Q: The target is an HTH psq-type domain-containing protein from Massilia, with this sequence: MLRNDQKAAIRQGFEMGFSDTRIARGVPDINHMQVYNYRHKLKIPTKDIVNRRYDIWTELIYKGVSISQIAKMYDVTENSIKVLLWKNRNISLVEAKARVLKLREENQQLELGDGIPSLGQLGLQFKPITPEDNTE

The starting minibinder is: DDDDEDEDERKVERLRRFYGELKKLMRILLMIEFEENVERIRRNGGSEEEIRRLWRSIIRRKRELREQVRRQIRELRRRRRR

All structures and binding effects here are computed, not measured.

What do the binder mutations S57E, I58T, I59L and R61E do to predicted affinity?

A: They reduce it, so the starting design stays. None of these helix 2 residues has a steady target contact beforehand, and the variant cannot be placed reliably, so contacts don't explain the decline.

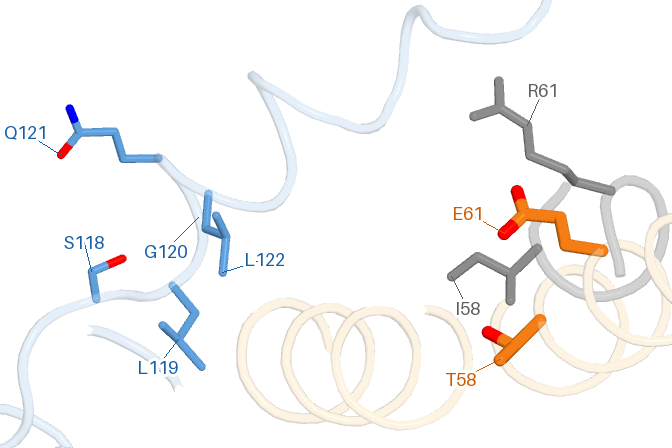
I58T and R61E near target S118 to L122, with old side chains gray, new ones orange and target residues blue. Each close-up shows one of several predicted models, with close polar atoms joined by dashes; the discussion ignores those that don't recur across predictions.

Q: Would skipping E21D, K24F and R70L mean missing a better binder?

A: Yes, keep them; predicted binding improves. On helix 1, E21 only grazes target R22 and M73, whereas the shorter D21 forms a salt bridge with the first and packs against the second. K24 has no steady partner, but F24 lies against target V65, Q69 and M73, a largely nonpolar patch suited to a ring. Position 70 stays off the interface, so the other two probably drive the gain.

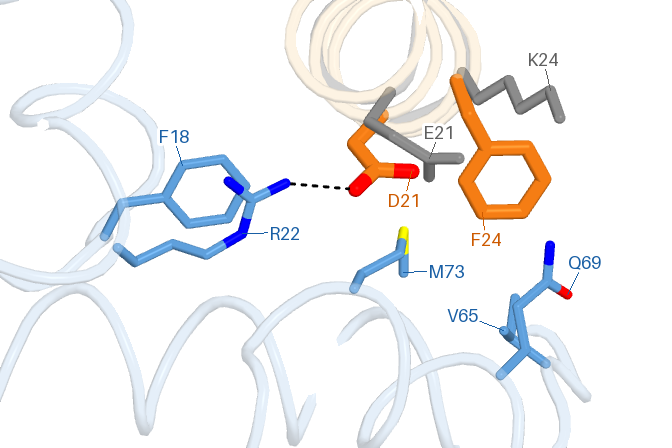
K24F and E21D with target R22, V65, Q69 and M73.

Q: With L25I, E36R and W55K, is binding tighter or looser than in the best design so far?

A: Tighter, by prediction, so all three carry forward. Replacing the acid at 36 with arginine creates a salt bridge to target E59, a plausible source of the gain. I25 keeps leucine's packing on target M16, F18, M73 and Y74 but gives up L60. Position 55 has no steady contact before or after.

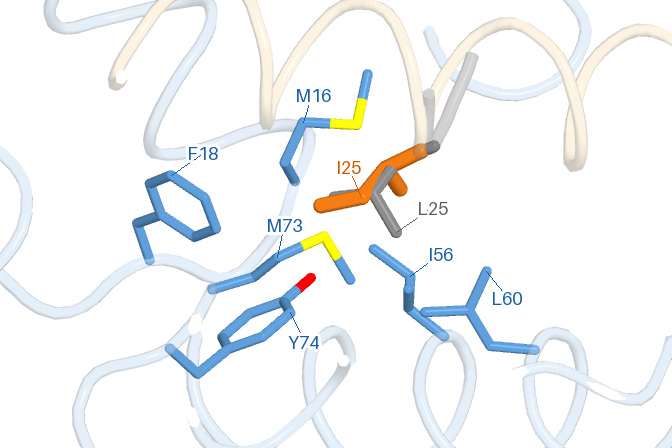
L25I with target M16, F18, L60, M73 and Y74, the old binder overlaid on the new pose.

Q: How do L15F, L22V and E35R affect affinity?

A: They leave predicted affinity about the same and are not adopted. F15 rests on target P28 as leucine does. The smaller V22 keeps target Q12 and M16 but loses target F18, and R35 turns a salt bridge with target K63 into a like-charge pairing. New packing elsewhere may offset these losses.

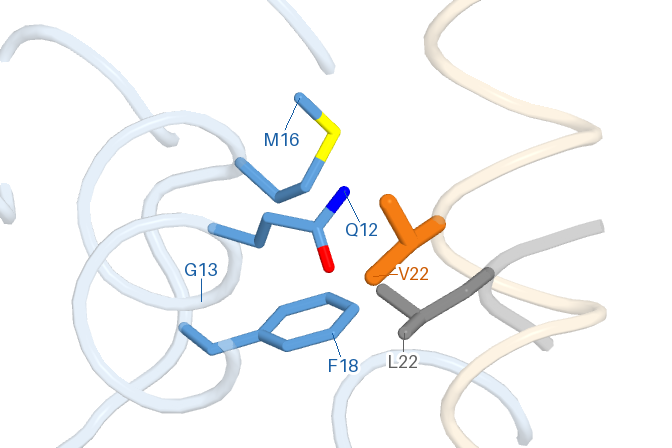
L22V with target Q12, G13, M16 and F18.

Q: Would I lose a better binder by dropping F18M, F34Y and R79L?

A: No, drop them; predicted binding falls sharply. Binder F18 nestles among target A9, F18, I23, G26 and V27. Methionine misses A9, and its flexible chain may fill this nonpolar pocket less well than a ring. Y34 loses a faint touch on target P117, and L79 gives up a salt bridge to target D29 while removing a repulsion with target R3.

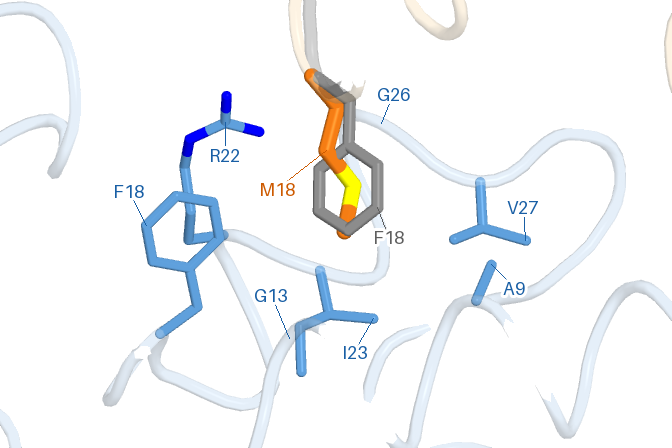
F18M with target A9, F18, I23, G26 and V27.

Q: Does the R27S, L29Q, L54K variant bind more tightly or more loosely?

A: Neither; it is modelled to bind about as well, and the best design so far stands. L29 packs against target I56 and E59, which the polar Q29 merely brushes. Positions 27 and 54 have no steady contacts. Binder R36 loses its salt bridge, but binder R17 gains a hydrogen bond to the backbone of target K72, perhaps compensating.

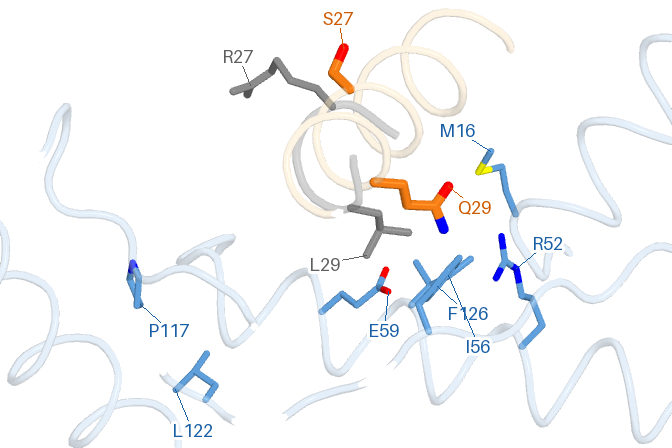
L29Q and R27S with target M16, R52, I56 and E59.

Q: What happens to affinity with E33Y, E35D and S57V?

A: Little changes in the prediction, and they are set aside. The shorter D35 loses the salt bridge to target K63, which suggests that this pair is dispensable. Positions 33 and 57 stay without steady partners.

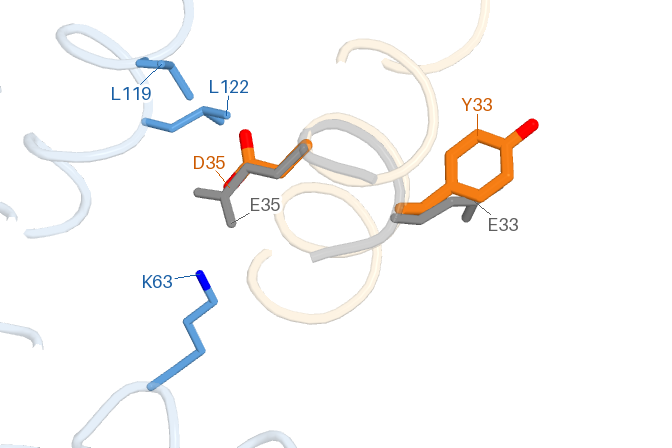
E33Y and E35D with target K63, L119 and L122, the old binder overlaid on the new pose.

Q: I'm tempted to drop F18K, R27W and R36I. Would I miss an improvement?

A: No; predicted binding is far weaker, with no reliable pose. Lysine would put a charge into the nonpolar pocket that binder F18 fills, and I36 cannot pair with target E59 as arginine does. R27 has no steady contact to lose.

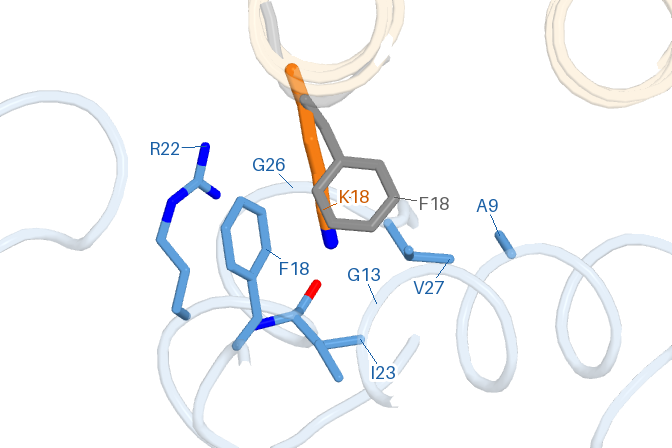
F18K with target A9, F18, I23, G26 and V27, overlaid on the earlier pose.

Q: Do I25V, M31L, F34L and R36Y tighten or loosen binding?

A: They loosen it in the prediction and are left out. V25 keeps target M16 and M73 but loses target F18 and Y74, so it may be too small here. L31 loses methionine's packing on target K63 and P117, and L34 loses a light touch on the latter. Y36 trades the salt bridge to target E59 for packing on target G123 and Q125.

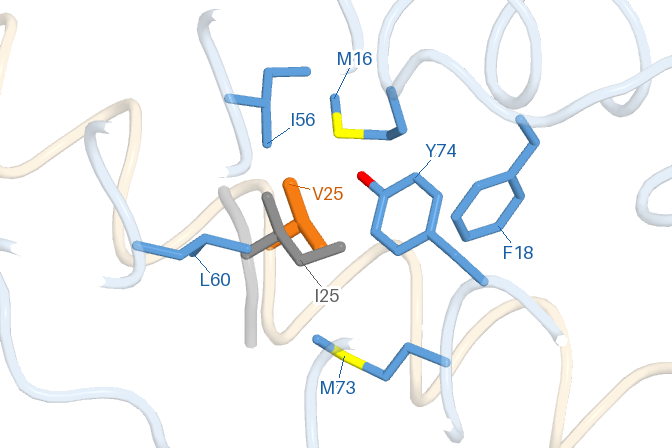
I25V with target M16, F18, M73 and Y74.

Q: What do F18V, E75Y and R79Y do to affinity?

A: They greatly reduce predicted affinity, and the variant cannot be placed with confidence. Valine would probably leave much of the pocket around binder F18 empty. Y79 cannot keep arginine's salt bridge to target D29, while E75 only skims target R3 and D5 to begin with.

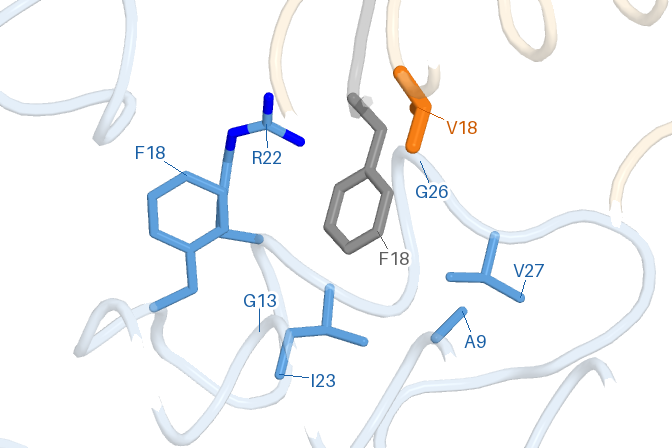
F18V with target A9, F18, I23, G26 and V27, overlaid on the earlier pose.

Q: Would leaving out R27Y, L76F and R80S cost me a better binder?

A: Yes; they are predicted to bind better and carry forward. F76 packs on target P28 as leucine does, and aromatic rings often stack well against proline. Positions 27 and 80 have no steady contact either way. The pose shifts, giving binder R79 a salt bridge to target D5 but costing hydrogen bonds from binder Q68 and Q72, so the cause of the gain is unclear.

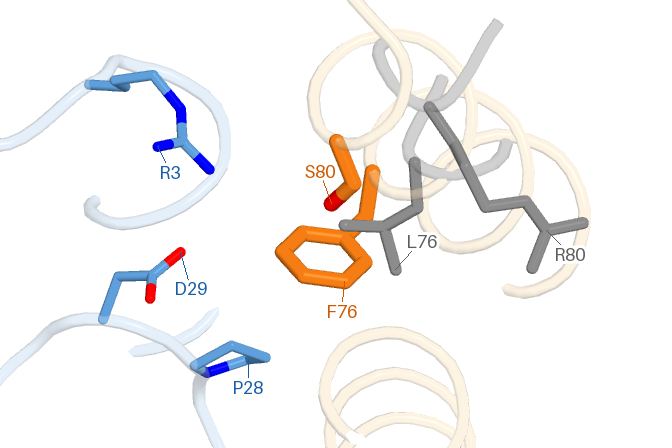
L76F and R80S with target R3, P28 and D29, the old binder overlaid on the new pose.

Q: Is binding tighter or looser with F18I, I32Y and E35S?

A: Far looser, as computed, with no dependable pose, so they are discarded. Isoleucine is nonpolar but lacks the broad, flat shape of binder F18. The bulkier Y32 may not fit where I32 packs against target E59 and K63, and S35 cannot form a salt bridge to that lysine.

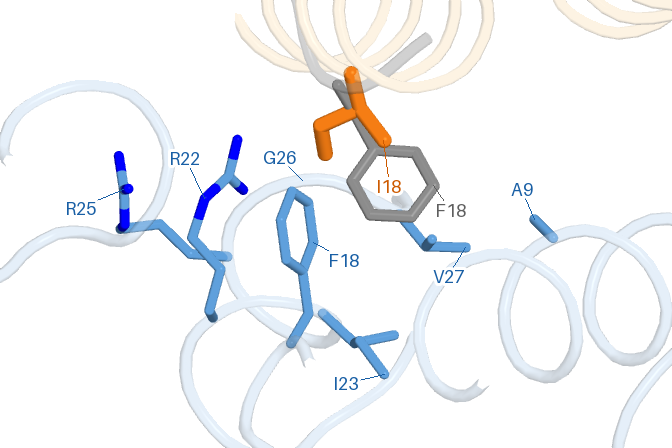
F18I with target A9, F18, I23, G26 and V27, overlaid on the earlier pose.

Q: How does affinity respond to R14Y, F24Q and R36E?

A: Predicted affinity drops steeply, and no convincing pose emerges. Q24 removes the ring covering target V65, Q69 and M73, and E36 replaces the partner of target E59 with a like charge. Either could matter, whereas R14 only grazes target R25 and G26 beforehand.

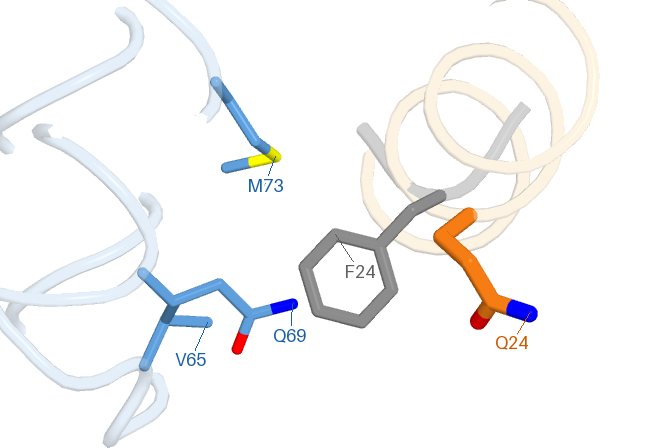
F24Q with target V65, Q69 and M73, overlaid on the earlier pose.

Q: Would I miss a better binder without L15H, F34L and E35K?

A: No, drop them; modelled binding is much weaker and the pose uncertain. H15 brings polarity to leucine's contact with target P28, and L34 shrinks a side chain that packs on target L119 and L124. K35 swaps the partner of target K63 for a like charge, but the earlier E35R variant tolerates that, so charge alone is an unlikely explanation.

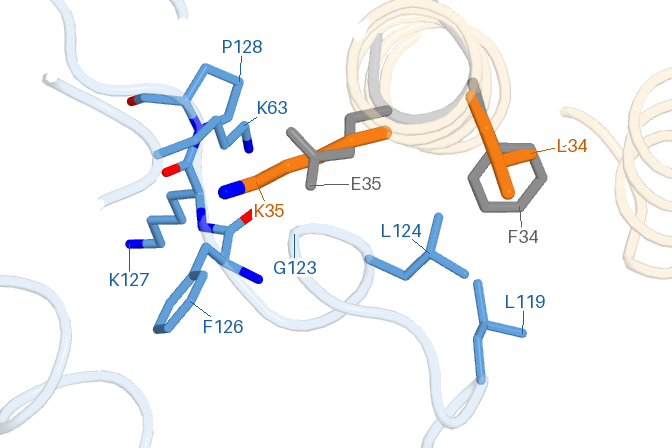
E35K and F34L with target K63, L119 and L124, overlaid on the earlier pose.

Q: Does the I28N, Q72I, E75A, R79A variant bind more tightly or more loosely?

A: More tightly, by prediction, making it the best design so far. I72 packs on target A8, which glutamine only brushes, and A75 gains contact with target D5. A79 still touches target R3 without arginine's repulsion, though it gives up the salt bridge to target D5. N28 keeps target L60 and loses K63. Fewer charges and closer packing along helix 2 may explain the gain, but no mutation is isolated.

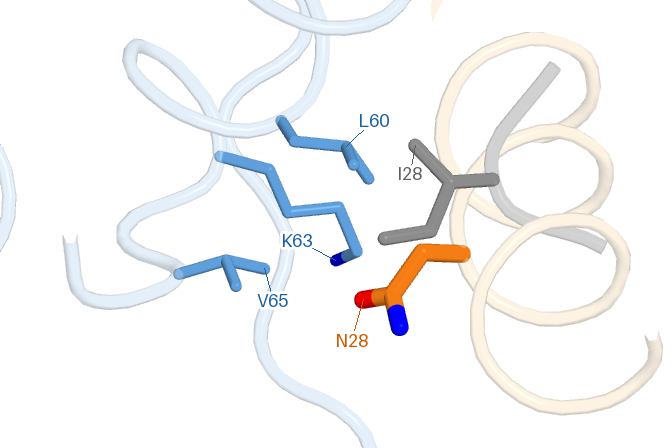
I28N with target L60, K63 and V65.

Q: What do L15F, N28I, K62Q and R82Q do to affinity?

A: They reduce predicted affinity greatly and are not kept. F15 retains target P28 and adds packing and a backbone hydrogen bond with target G26, while I28 regains target K63. However, Q62 loses the salt bridge to target D114, and binder K11 and R14 lose packing as the pose shifts. Position 82 has no steady contact. Since F15 and I28 are both tolerated earlier, those losses or the combination may be responsible.

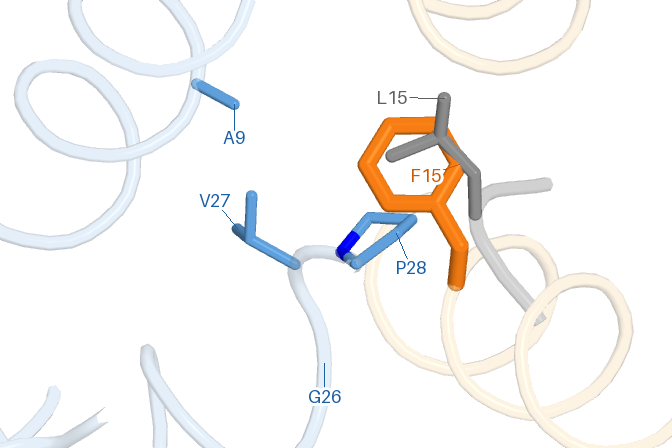
L15F with target A9, G26, V27 and P28.

Q: If I drop L29M, F34V and I72V, do I miss a better binder?

A: No; predicted binding declines. M29 keeps target I56 and E59 but loses F126, V34 loses phenylalanine's contact with target L112, and V72 touches target D5 instead of A8. Reduced nonpolar packing is the likely cost.

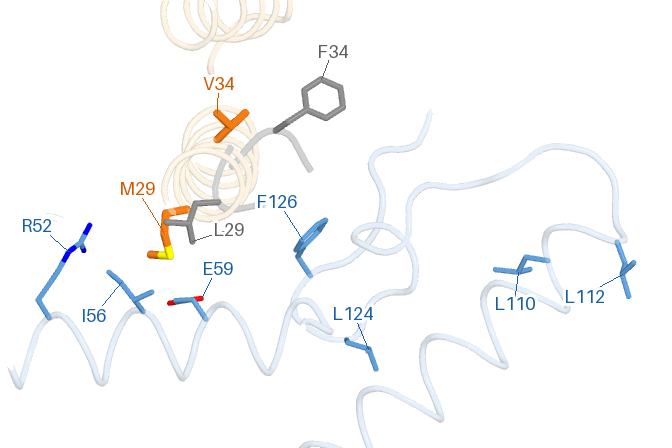
L29M and F34V with target I56, E59, L112 and F126.

Q: Do Y19F, F24Y and F76L make binding tighter or looser?

A: Looser, in the prediction, so they are not adopted. Lacking the hydroxyl, F19 keeps target A9 but loses its hydrogen bond and packing with target Q12, a plausible cost. Y24 covers the same patch as phenylalanine. L76 retains target P28 and adds contacts with target D5 and Q6, so more contacts need not mean a better design.

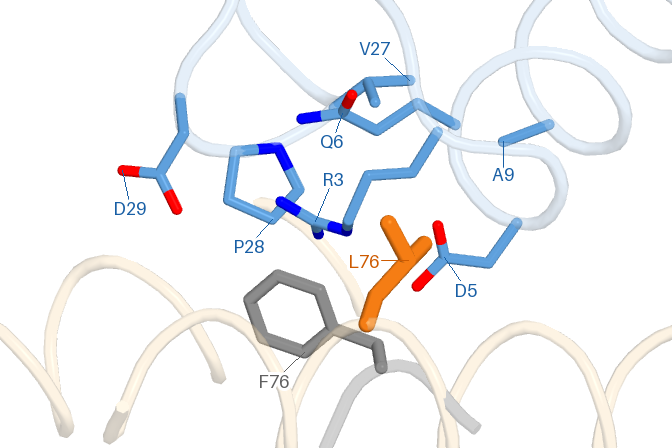
F76L with target D5, Q6 and P28.

Q: Which design is best overall?

A: The one completed by I28N, Q72I, E75A and R79A, which has a confidently modelled interface and is predicted to bind far better than the start: DDDDEDEDERKVERLRRFYGDLKFIMYNLLMIEFERNVERIRRNGGSEEEIRRLKRSIIRRKRELREQVLRIIRAFRRASRR

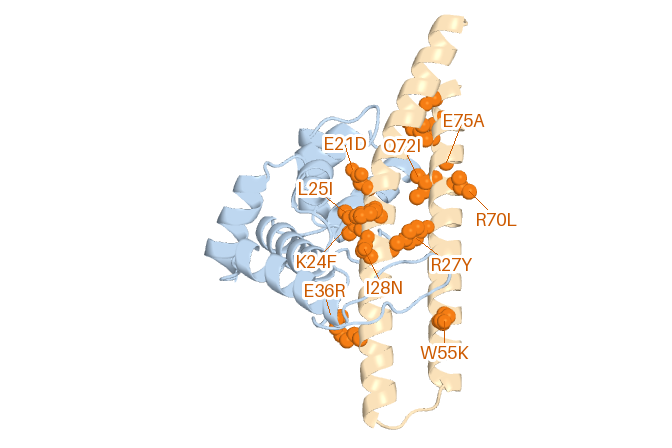
The final complex, with the target pale blue, the binder pale orange and side chains that differ from the start as orange spheres.

Q: What does this target want from a binder?

A: The predictions favor a mostly nonpolar face on helix 1, though grouped mutations make each assignment an inference. The clearest preference is phenylalanine at binder position 18, against target A9, F18, G26 and V27; every variant replacing it fares far worse. They also favor a ring at 24 over target V65, Q69 and M73, isoleucine at 25 against target M16, F18, M73 and Y74, leucine at 29, phenylalanine at 34 and tyrosine at 19 to hydrogen-bond with target Q12.

Around that core, the favored binder charges are D21 facing target R22, R36 facing target E59 and perhaps K62 facing target D114, while the salt bridge from binder E35 seems optional. Helix 2 does best with nonpolar I72, A75, F76 and A79 against target A8, D5, P28 and R3, respectively. The predictions argue against losing the ring at 18 or 24, shrinking 25 or 34, and placing an acid at 36.